Interviewer: Which surface of the target does the binder cover?

Designer: A patch of strands and loops, bordered by a helix, on a bacterial enzyme of the catechol 2,3-dioxygenase-like lactoylglutathione lyase family. All structures and outcomes here are computed, with none measured in an assay.

Interviewer: The target sequence is: MSQSLFLVTLLVDDYDRAKAFYCGALGFDCLQDEVQPEGKRWVVVKPKGGDGAAFLLAKAVNETQKAAIGNQTGGRVGFFLKTDDFARDHAAMLARGVRFLEQPRHEVYGTVAVFSDPYGNTFDLIRHAAPTAS

The starting nanobody is: QVQLQESGGGLVQPGGSLRLSCAASGSSFSNYRLGWYRQDPGKGRELVALITPFGFANYAGSVKGRFTISRDNAKNTVYLEMSSLKPEDTAVYYCNAIRHRSFRDPLEFWGQGTQVTVSS

Predicted complex (target, then binder):
Amino acid sequence: MSQSLFLVTLLVDDYDRAKAFYCGALGFDCLQDEVQPEGKRWVVVKPKGGDGAAFLLAKAVNETQKAAIGNQTGGRVGFFLKTDDFARDHAAMLARGVRFLEQPRHEVYGTVAVFSDPYGNTFDLIRHAAPTAS
Amino acid sequence: QVQLQESGGGLVQPGGSLRLSCAASGSSFSNYRLGWYRQDPGKGRELVALITPFGFANYAGSVKGRFTISRDNAKNTVYLEMSSLKPEDTAVYYCNAIRHRSFRDPLEFWGQGTQVTVSS
Repeated sequence: MSQSLFLVTLLVDDYDRAKAFYCGALGFDCLQDEVQPEGKRWVVVKPKGGDGAAFLLAKAVNETQKAAIGNQTGGRVGFFLKTDDFARDHAAMLARGVRFLEQPRHEVYGTVAVFSDPYGNTFDLIRHAAPTAS
Repeated sequence: QVQLQESGGGLVQPGGSLRLSCAASGSSFSNYRLGWYRQDPGKGRELVALITPFGFANYAGSVKGRFTISRDNAKNTVYLEMSSLKPEDTAVYYCNAIRHRSFRDPLEFWGQGTQVTVSS
């Protein structure tokens, strides 16, 4: 059996501003950036090295979509970015200007800190704890 | 406990201006998403404006170009500058603050509301 979520839509106000954050500050790969009719673009960005979903950066075009920028989840943390080395990636993200909304926490499930993109979309940066032998 | 106190509401003529303020006590709101909502008589509460910790502002279509949300983290305060006011803007305006949390519902705080009335 083989299914996966491969794209998640992220509403943005401008493709290039969003790319600057996701590819520049977060270090994601820009897998596609293709011109579409009527000034639209097909822009896909993905975290390096993983098998998870990519983001489709979608420019908001009506008032409903514009009002949803940064508010797609109504205030819940919407995305979870796994890392294989929390200290390395947290430090690199801070150095690139990523805004973390808390100091790192060490929970039973792992090391985690919430960060935000410029629109207010919130992410966990998370390194899962090794399974506990019991 | 976090508490929110709104001020600046009142009666104003059409075309007039008001500035709403919402001051927080109990903790810093620098990493909170802040917002203004309003409740029209006989209707549900609706979003007016949001501002993120990073300063990105988002507006309901009905107020875009007339209202400006801003925040002053040093004063722990969020503002709503309202201009070109219309009778349709008459409502109770509520301040809202949200702190995002991993794997849990966000922490959410509301003020008690301040009345804005636009009439001649």

Numbering runs sequentially along each chain. What happens when the binder's Asn58, in CDR2, goes to Asp?

Designer: Asn58 rests on the target's Ala67 and hydrogen bonds to the backbone of Lys66, Ala67 and Ile69. The variant is predicted to bind worse, so the parent sequence stays. Its placement is uncertain, but Asp cannot donate hydrogen bonds as Asn does, and backbone carbonyls may repel its charge.

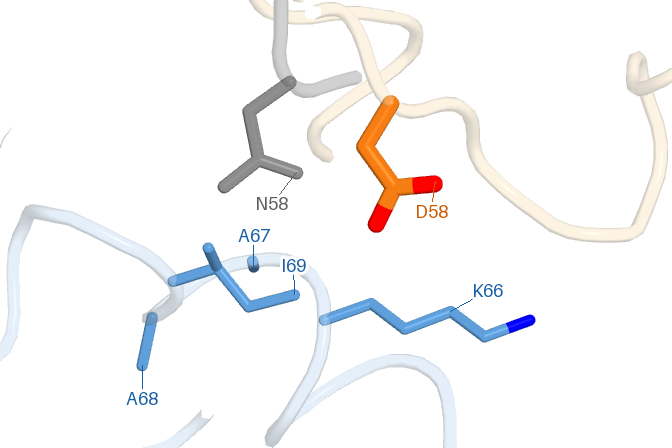
Asn58 to Asp near the target's Lys66, Ala67 and Ile69, with the old side chain gray, the new one orange and target residues blue. Here and below, any dashes link polar atoms that lie close in one sampled model; the discussion ignores those that don't recur across predictions.

Interviewer: And Arg33 to Ser, in CDR1?

Designer: Arg33 hydrogen bonds to the target's Asn71. Predicted binding is weaker, and Arg stays. No reliable binding geometry emerges, though Ser is probably too short to reach that partner.

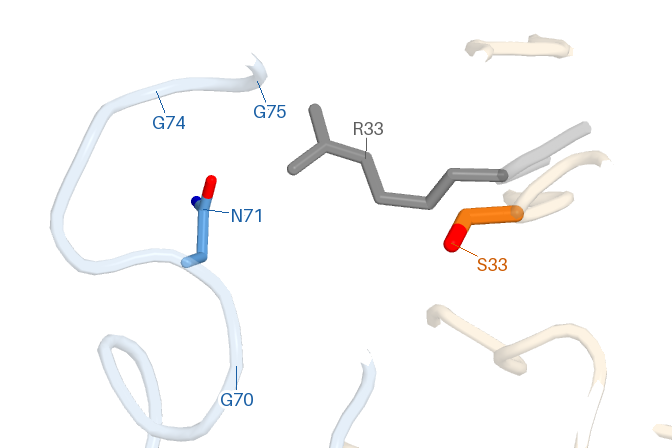
Arg33 to Ser near the target's Asn71, Gly74 and Gly75.

Interviewer: What about His100 to Gln, in CDR3?

Designer: His100 lies against the target's Gly75 and Thr122. This variant is predicted to bind worse and is dropped. Its position is unresolved, but a flat ring may cover the exposed glycine backbone better than a flexible amide.

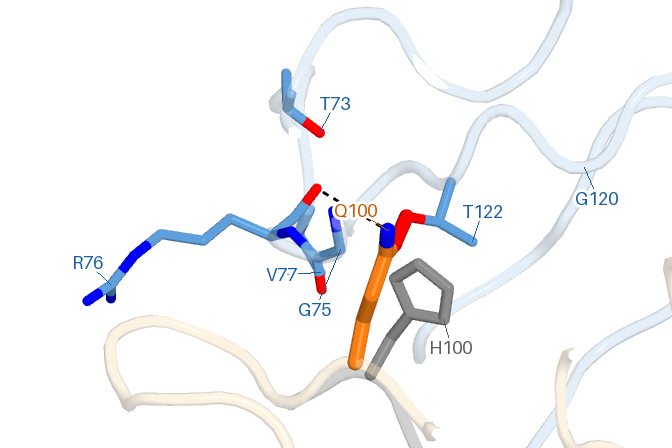
His100 to Gln near the target's Gly75 and Thr122.

Interviewer: How does Arg104 to Glu fare?

Designer: Arg104 only grazes the target's Arg76. Predicted binding is stronger, and this becomes the parent sequence. The backbones of the binder's Glu104 and Phe103 now hydrogen bond to Arg76, although Asn58 loses its bond to the target's Lys66. Removing a positive charge beside an arginine plausibly lets the loop settle closer.

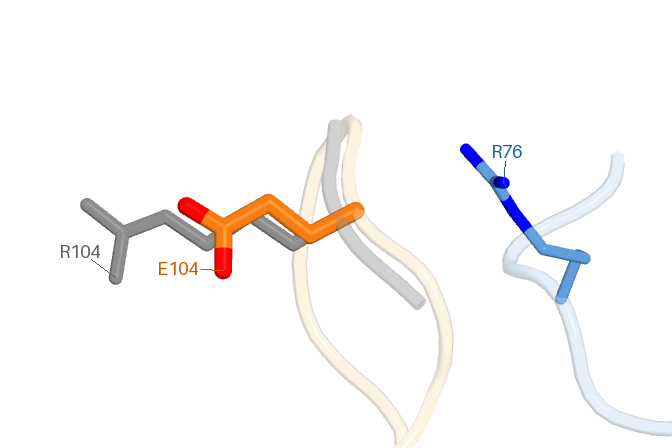
Arg104 to Glu beside the target's Arg76.

Interviewer: What does Ile98 to Leu do?

Designer: Ile98 hardly reaches the target's Gly75. The variant is predicted to bind better, so Leu is carried forward. It sits against Gly75, while the binder's Pro53 loses contact with the target's Arg99. Branching farther from the backbone may put Leu's bulk where the surface is.

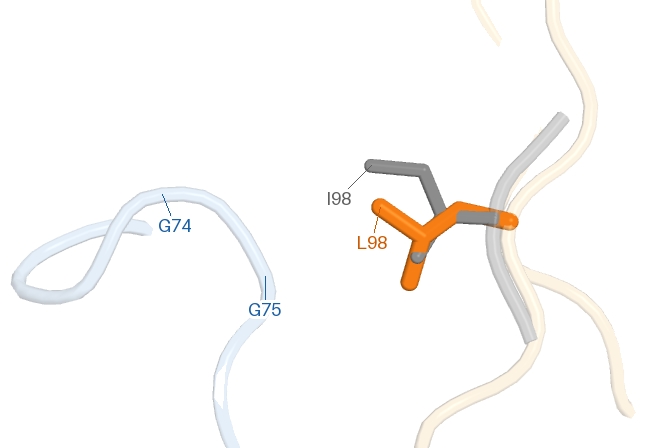
Ile98 to Leu near the target's Gly74 and Gly75.

Interviewer: Suppose Leu50 goes to Ser and Ser102 to His.

Designer: Leu50 leans on the target's Asn71, and Ser102 hydrogen bonds to its Arg105 and Asp124. Predicted binding is much weaker, and neither mutation is kept. There is no dependable pose to inspect. Ser could leave a gap and His could crowd a polar site, but their effects cannot be separated.

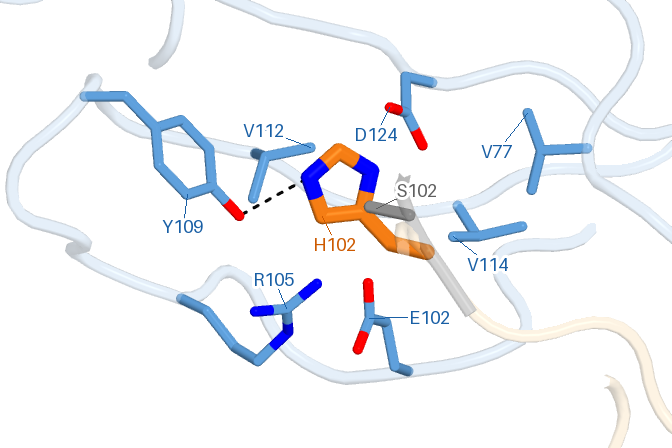
Ser102 to His near the target's Arg105, Val112 and Asp124.

Interviewer: And Ser102 to Ile alone?

Designer: That replaces the same partner of the target's Arg105 and Asp124. The variant is predicted to bind far worse, so Ser stays. The complex is poorly defined, but Ile likely leaves those charged groups without a hydroxyl to bond to, while adding bulk.

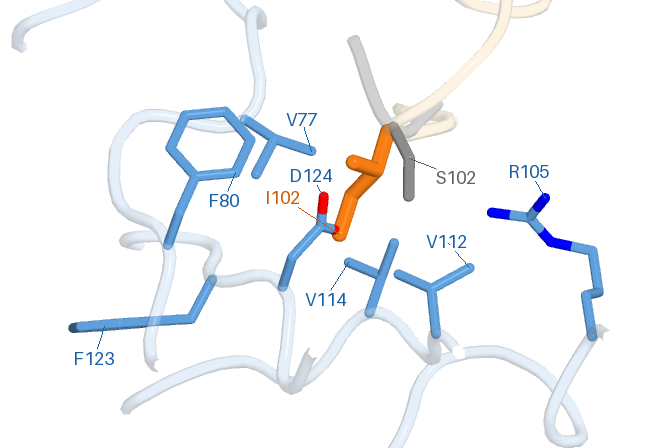
Ser102 to Ile, laid onto the earlier design's pose, near the target's Arg105, Val112 and Asp124.

Interviewer: In CDR2, what comes of Thr52 to Ser with Phe54 to Asp?

Designer: Thr52 touches the target's Gly120, and Phe54 covers its Arg99, Ser116, Asp117 and Pro118. Predicted binding is much stronger, and both join the parent sequence. Ser52 hydrogen bonds to the backbone of Pro118, while Asp54 still touches Pro118 and forms a salt bridge with Arg99. The binder's Pro53 regains Arg99 and Phe56 meets the target's Asp13, though Ser30 loses its backbone bond to Arg99. Small polar residues seem to suit this spot, but neither can take the credit alone.

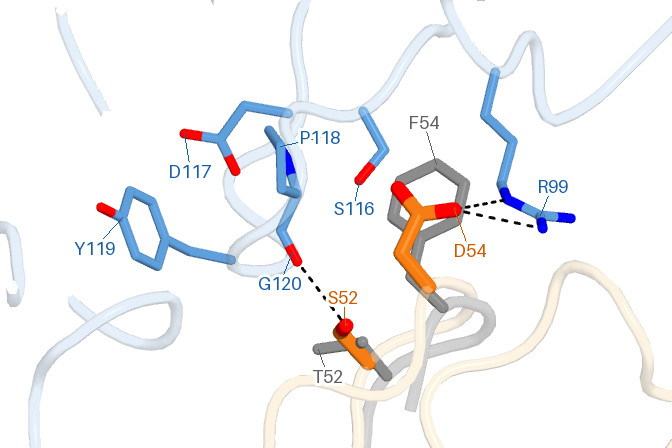
Phe54 to Asp and Thr52 to Ser near the target's Arg99, Pro118 and Gly120.

Interviewer: Then Asp54 to Glu?

Designer: Asp54 has that salt bridge and touches the target's Arg99 and Pro118. Predicted binding is about the same, and Asp stays. Glu touches both without the bridge, and the binder's Pro53 picks up the target's Leu101. Either the bridge is dispensable or the added contact offsets it.

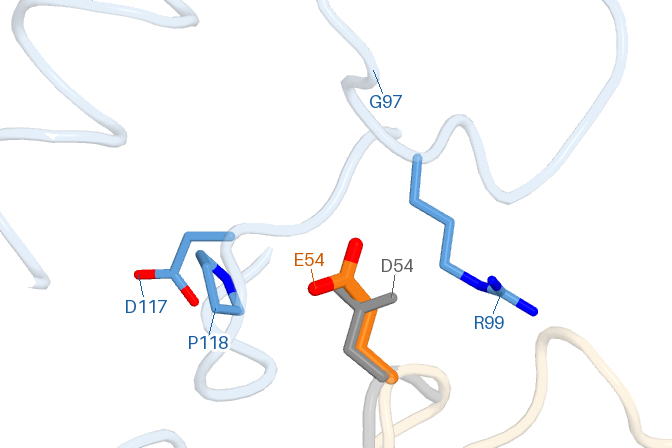
Asp54 to Glu near the target's Arg99 and Pro118.

Interviewer: What if Ser52 and Ser102 each go to Ala?

Designer: Ser52 bonds to the target's Pro118 backbone, and Ser102 to its Arg105 and Asp124. The pair is predicted to bind far worse and is discarded. Ala52 makes only glancing contact. Ala102 touches the target's Val112 and Asp124 and bonds through its backbone to Glu102 and Arg105, while the binder's Glu104 loses its bond to Arg76. The new contacts apparently cannot replace the hydroxyls, though each mutation's share is unknown.

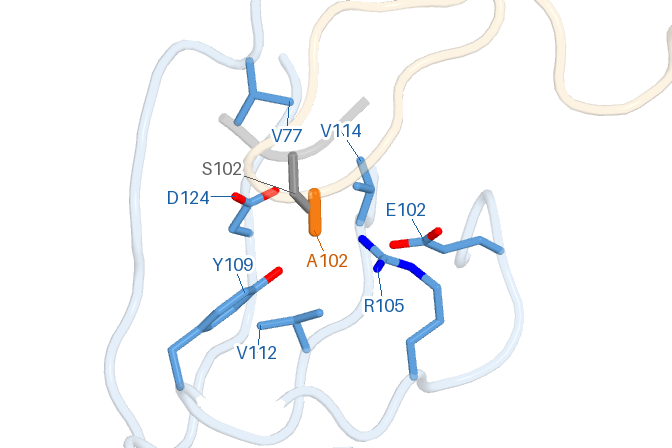
Ser102 to Ala near the target's Glu102, Arg105, Val112 and Asp124.

Interviewer: How about Glu104 to Pro?

Designer: The backbone of Glu104 bonds to the target's Arg76. With Pro, predicted binding is weaker, so Glu remains. Pro makes no lasting contact, the binder's Ser102 loses its bond to the target's Arg105, and Phe103 leaves the target's Phe80 and Tyr109. Proline's constrained backbone probably reshapes the loop tip.

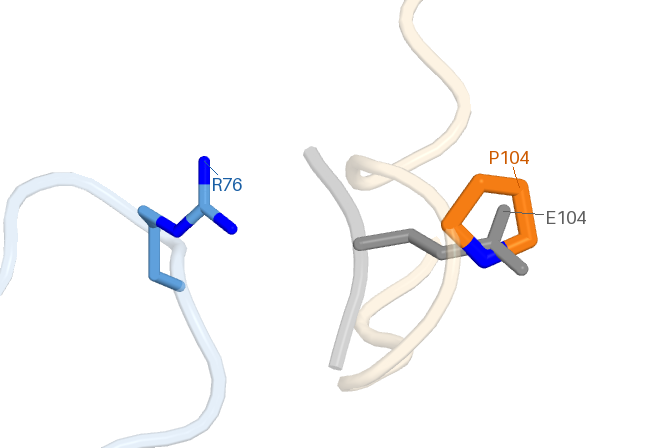
Glu104 to Pro beside the target's Arg76.

Interviewer: Take Ser30 to Trp together with Phe56 to Asn.

Designer: Ser30 just brushes the target's Arg99, while Phe56 spans its Asp13, Ile69 and Tyr119. The variant is predicted to bind much worse, and the parent sequence stands. Trp30 reaches the target's Leu101. Asn56 touches Tyr119 and bonds to its backbone but gives up Asp13 and Ile69, and the binder's Ser52 and Asp54 come away from Pro118. Losing the ring may loosen CDR2, though this pair alone cannot establish that.

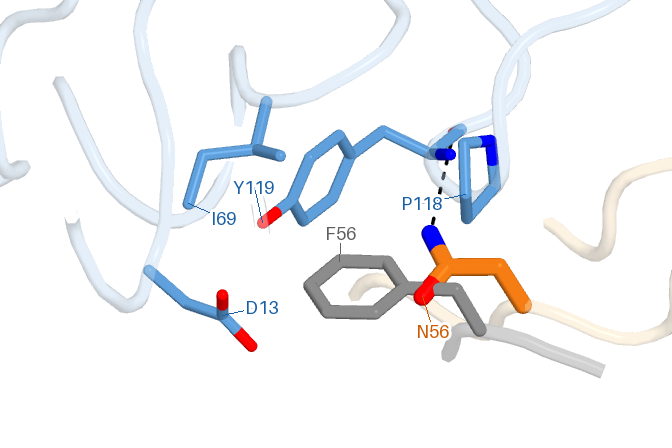
Phe56 to Asn near the target's Asp13, Ile69 and Tyr119.

Interviewer: And Phe56 to Leu with Pro106 to Thr?

Designer: Phe56 has those same partners, and Pro106 rests on the target's Gly75. Predicted binding is far weaker, so both mutations are dropped. The binder cannot be placed with certainty. Leu may cover too little surface, or Thr may make CDR3 too flexible.

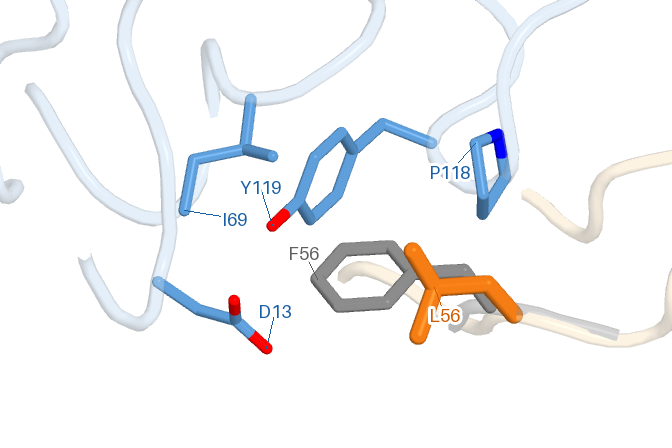
Phe56 to Leu near the target's Asp13, Ile69 and Tyr119.

Interviewer: What follows from Pro53 to Gln with Asn58 to Ile?

Designer: Pro53 touches the target's Arg99. Asn58 touches its Ala67 and bonds to the Ile69 backbone. This variant is predicted to bind better and becomes the parent sequence. Gln53 spans Arg99 and Leu101, and Ile58 nestles against Ala67 and Ile69, though the binder's Asn31 loses its bond to Arg99. Either gain in packing could be responsible. Position 58 evidently can do without hydrogen bonds, suggesting that charge was Asp's problem there.

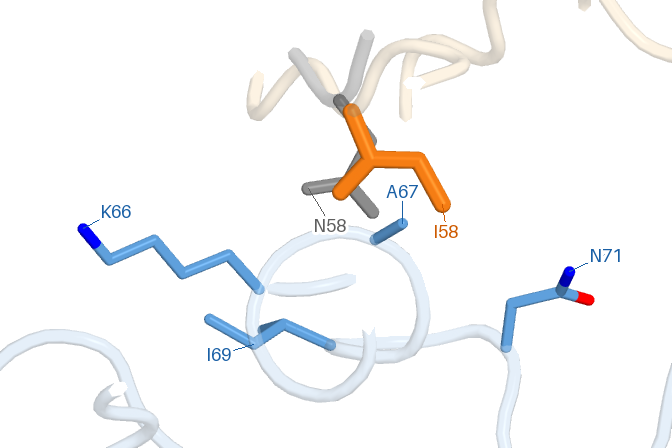
Asn58 to Ile near the target's Ala67 and Ile69.

Interviewer: What does Ser30 to Trp do by itself?

Designer: Ser30 still only skims the target's Arg99. Predicted binding is essentially unchanged, and Ser stays. Trp gains the target's Leu101 while the binder's Gln53 loses Arg99, perhaps an even trade. That points to Phe56 to Asn as the costly half of the earlier pair, although the parent sequence has since changed.

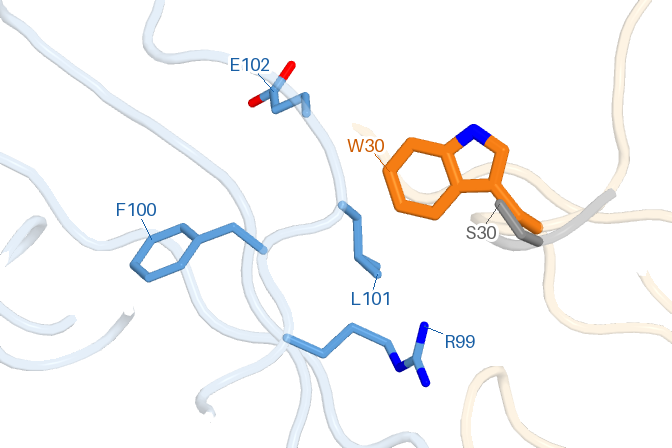
Ser30 to Trp near the target's Arg99 and Leu101.

Interviewer: And His100 to Gln with Arg101 to Trp?

Designer: His100 lies on the target's Gly75 and Thr122, and Arg101 scarcely meets its Val77. The variant is predicted to bind far worse, and neither mutation is kept. Trp101 lies against the target's Glu102 and Arg105, and Gln100 keeps Thr122, but both Gln100 and the binder's Pro106 come off Gly75. The backbone bond to Arg76 shifts from the binder's Glu104 to Phe103. Uncovering Gly75 may be costly, which fits the earlier result for Gln100 alone, while Trp's share is unclear.

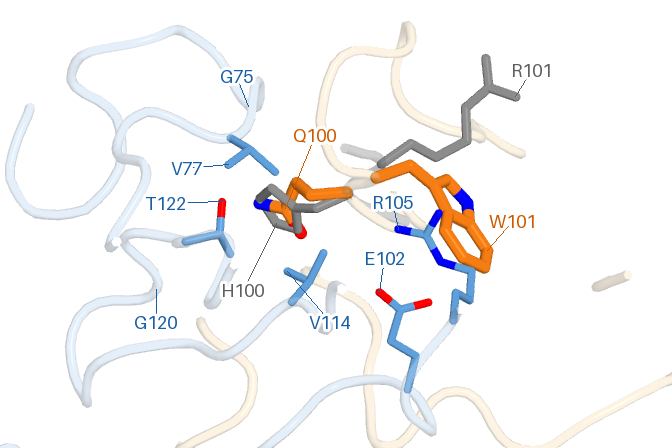
His100 to Gln and Arg101 to Trp near the target's Gly75, Glu102, Arg105 and Thr122.

Interviewer: Which design comes out best overall?

Designer: The one carrying Ser52, Gln53, Asp54, Ile58, Leu98 and Glu104. It is predicted to bind far better than the start, with a confidently modelled interface. Its sequence is: QVQLQESGGGLVQPGGSLRLSCAASGSSFSNYRLGWYRQDPGKGRELVALISQDGFAIYAGSVKGRFTISRDNAKNTVYLEMSSLKPEDTAVYYCNALRHRSFEDPLEFWGQGTQVTVSS

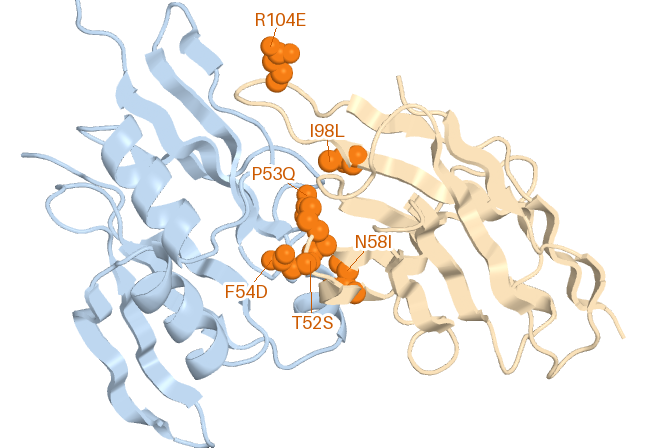
The whole final complex, with the target pale blue, the binder pale orange and side chains that differ from the start as orange spheres.

Interviewer: What does this target want from a binder?

Designer: In CDR3, the predictions favor a small hydroxyl at 102 for the target's Arg105 and Asp124, and close cover of its Gly75 by Leu98, His100 and Pro106. Beside the target's Arg76, they favor Glu over Arg at 104. The binder's Asp105 pairs with that arginine, and Phe103 lies on the target's Phe80, Tyr109 and Ile126, though neither position is varied.

In CDR2, they favor Ser52 with an acidic residue at 54 near the target's Pro118 and Arg99, an aromatic ring at 56 across its Ile69 and Tyr119, and Gln53 together with a hydrophobic Ile58. In CDR1, they favor the long reach of Arg33 to the target's Asn71, while position 30 tolerates bulk without benefit.

They disfavor Asp at 58, Gln at 100, Pro at 104 and Ile at 102. Judging from paired mutations, other replacements of Ser102 and loss of the ring at 56 are also best avoided.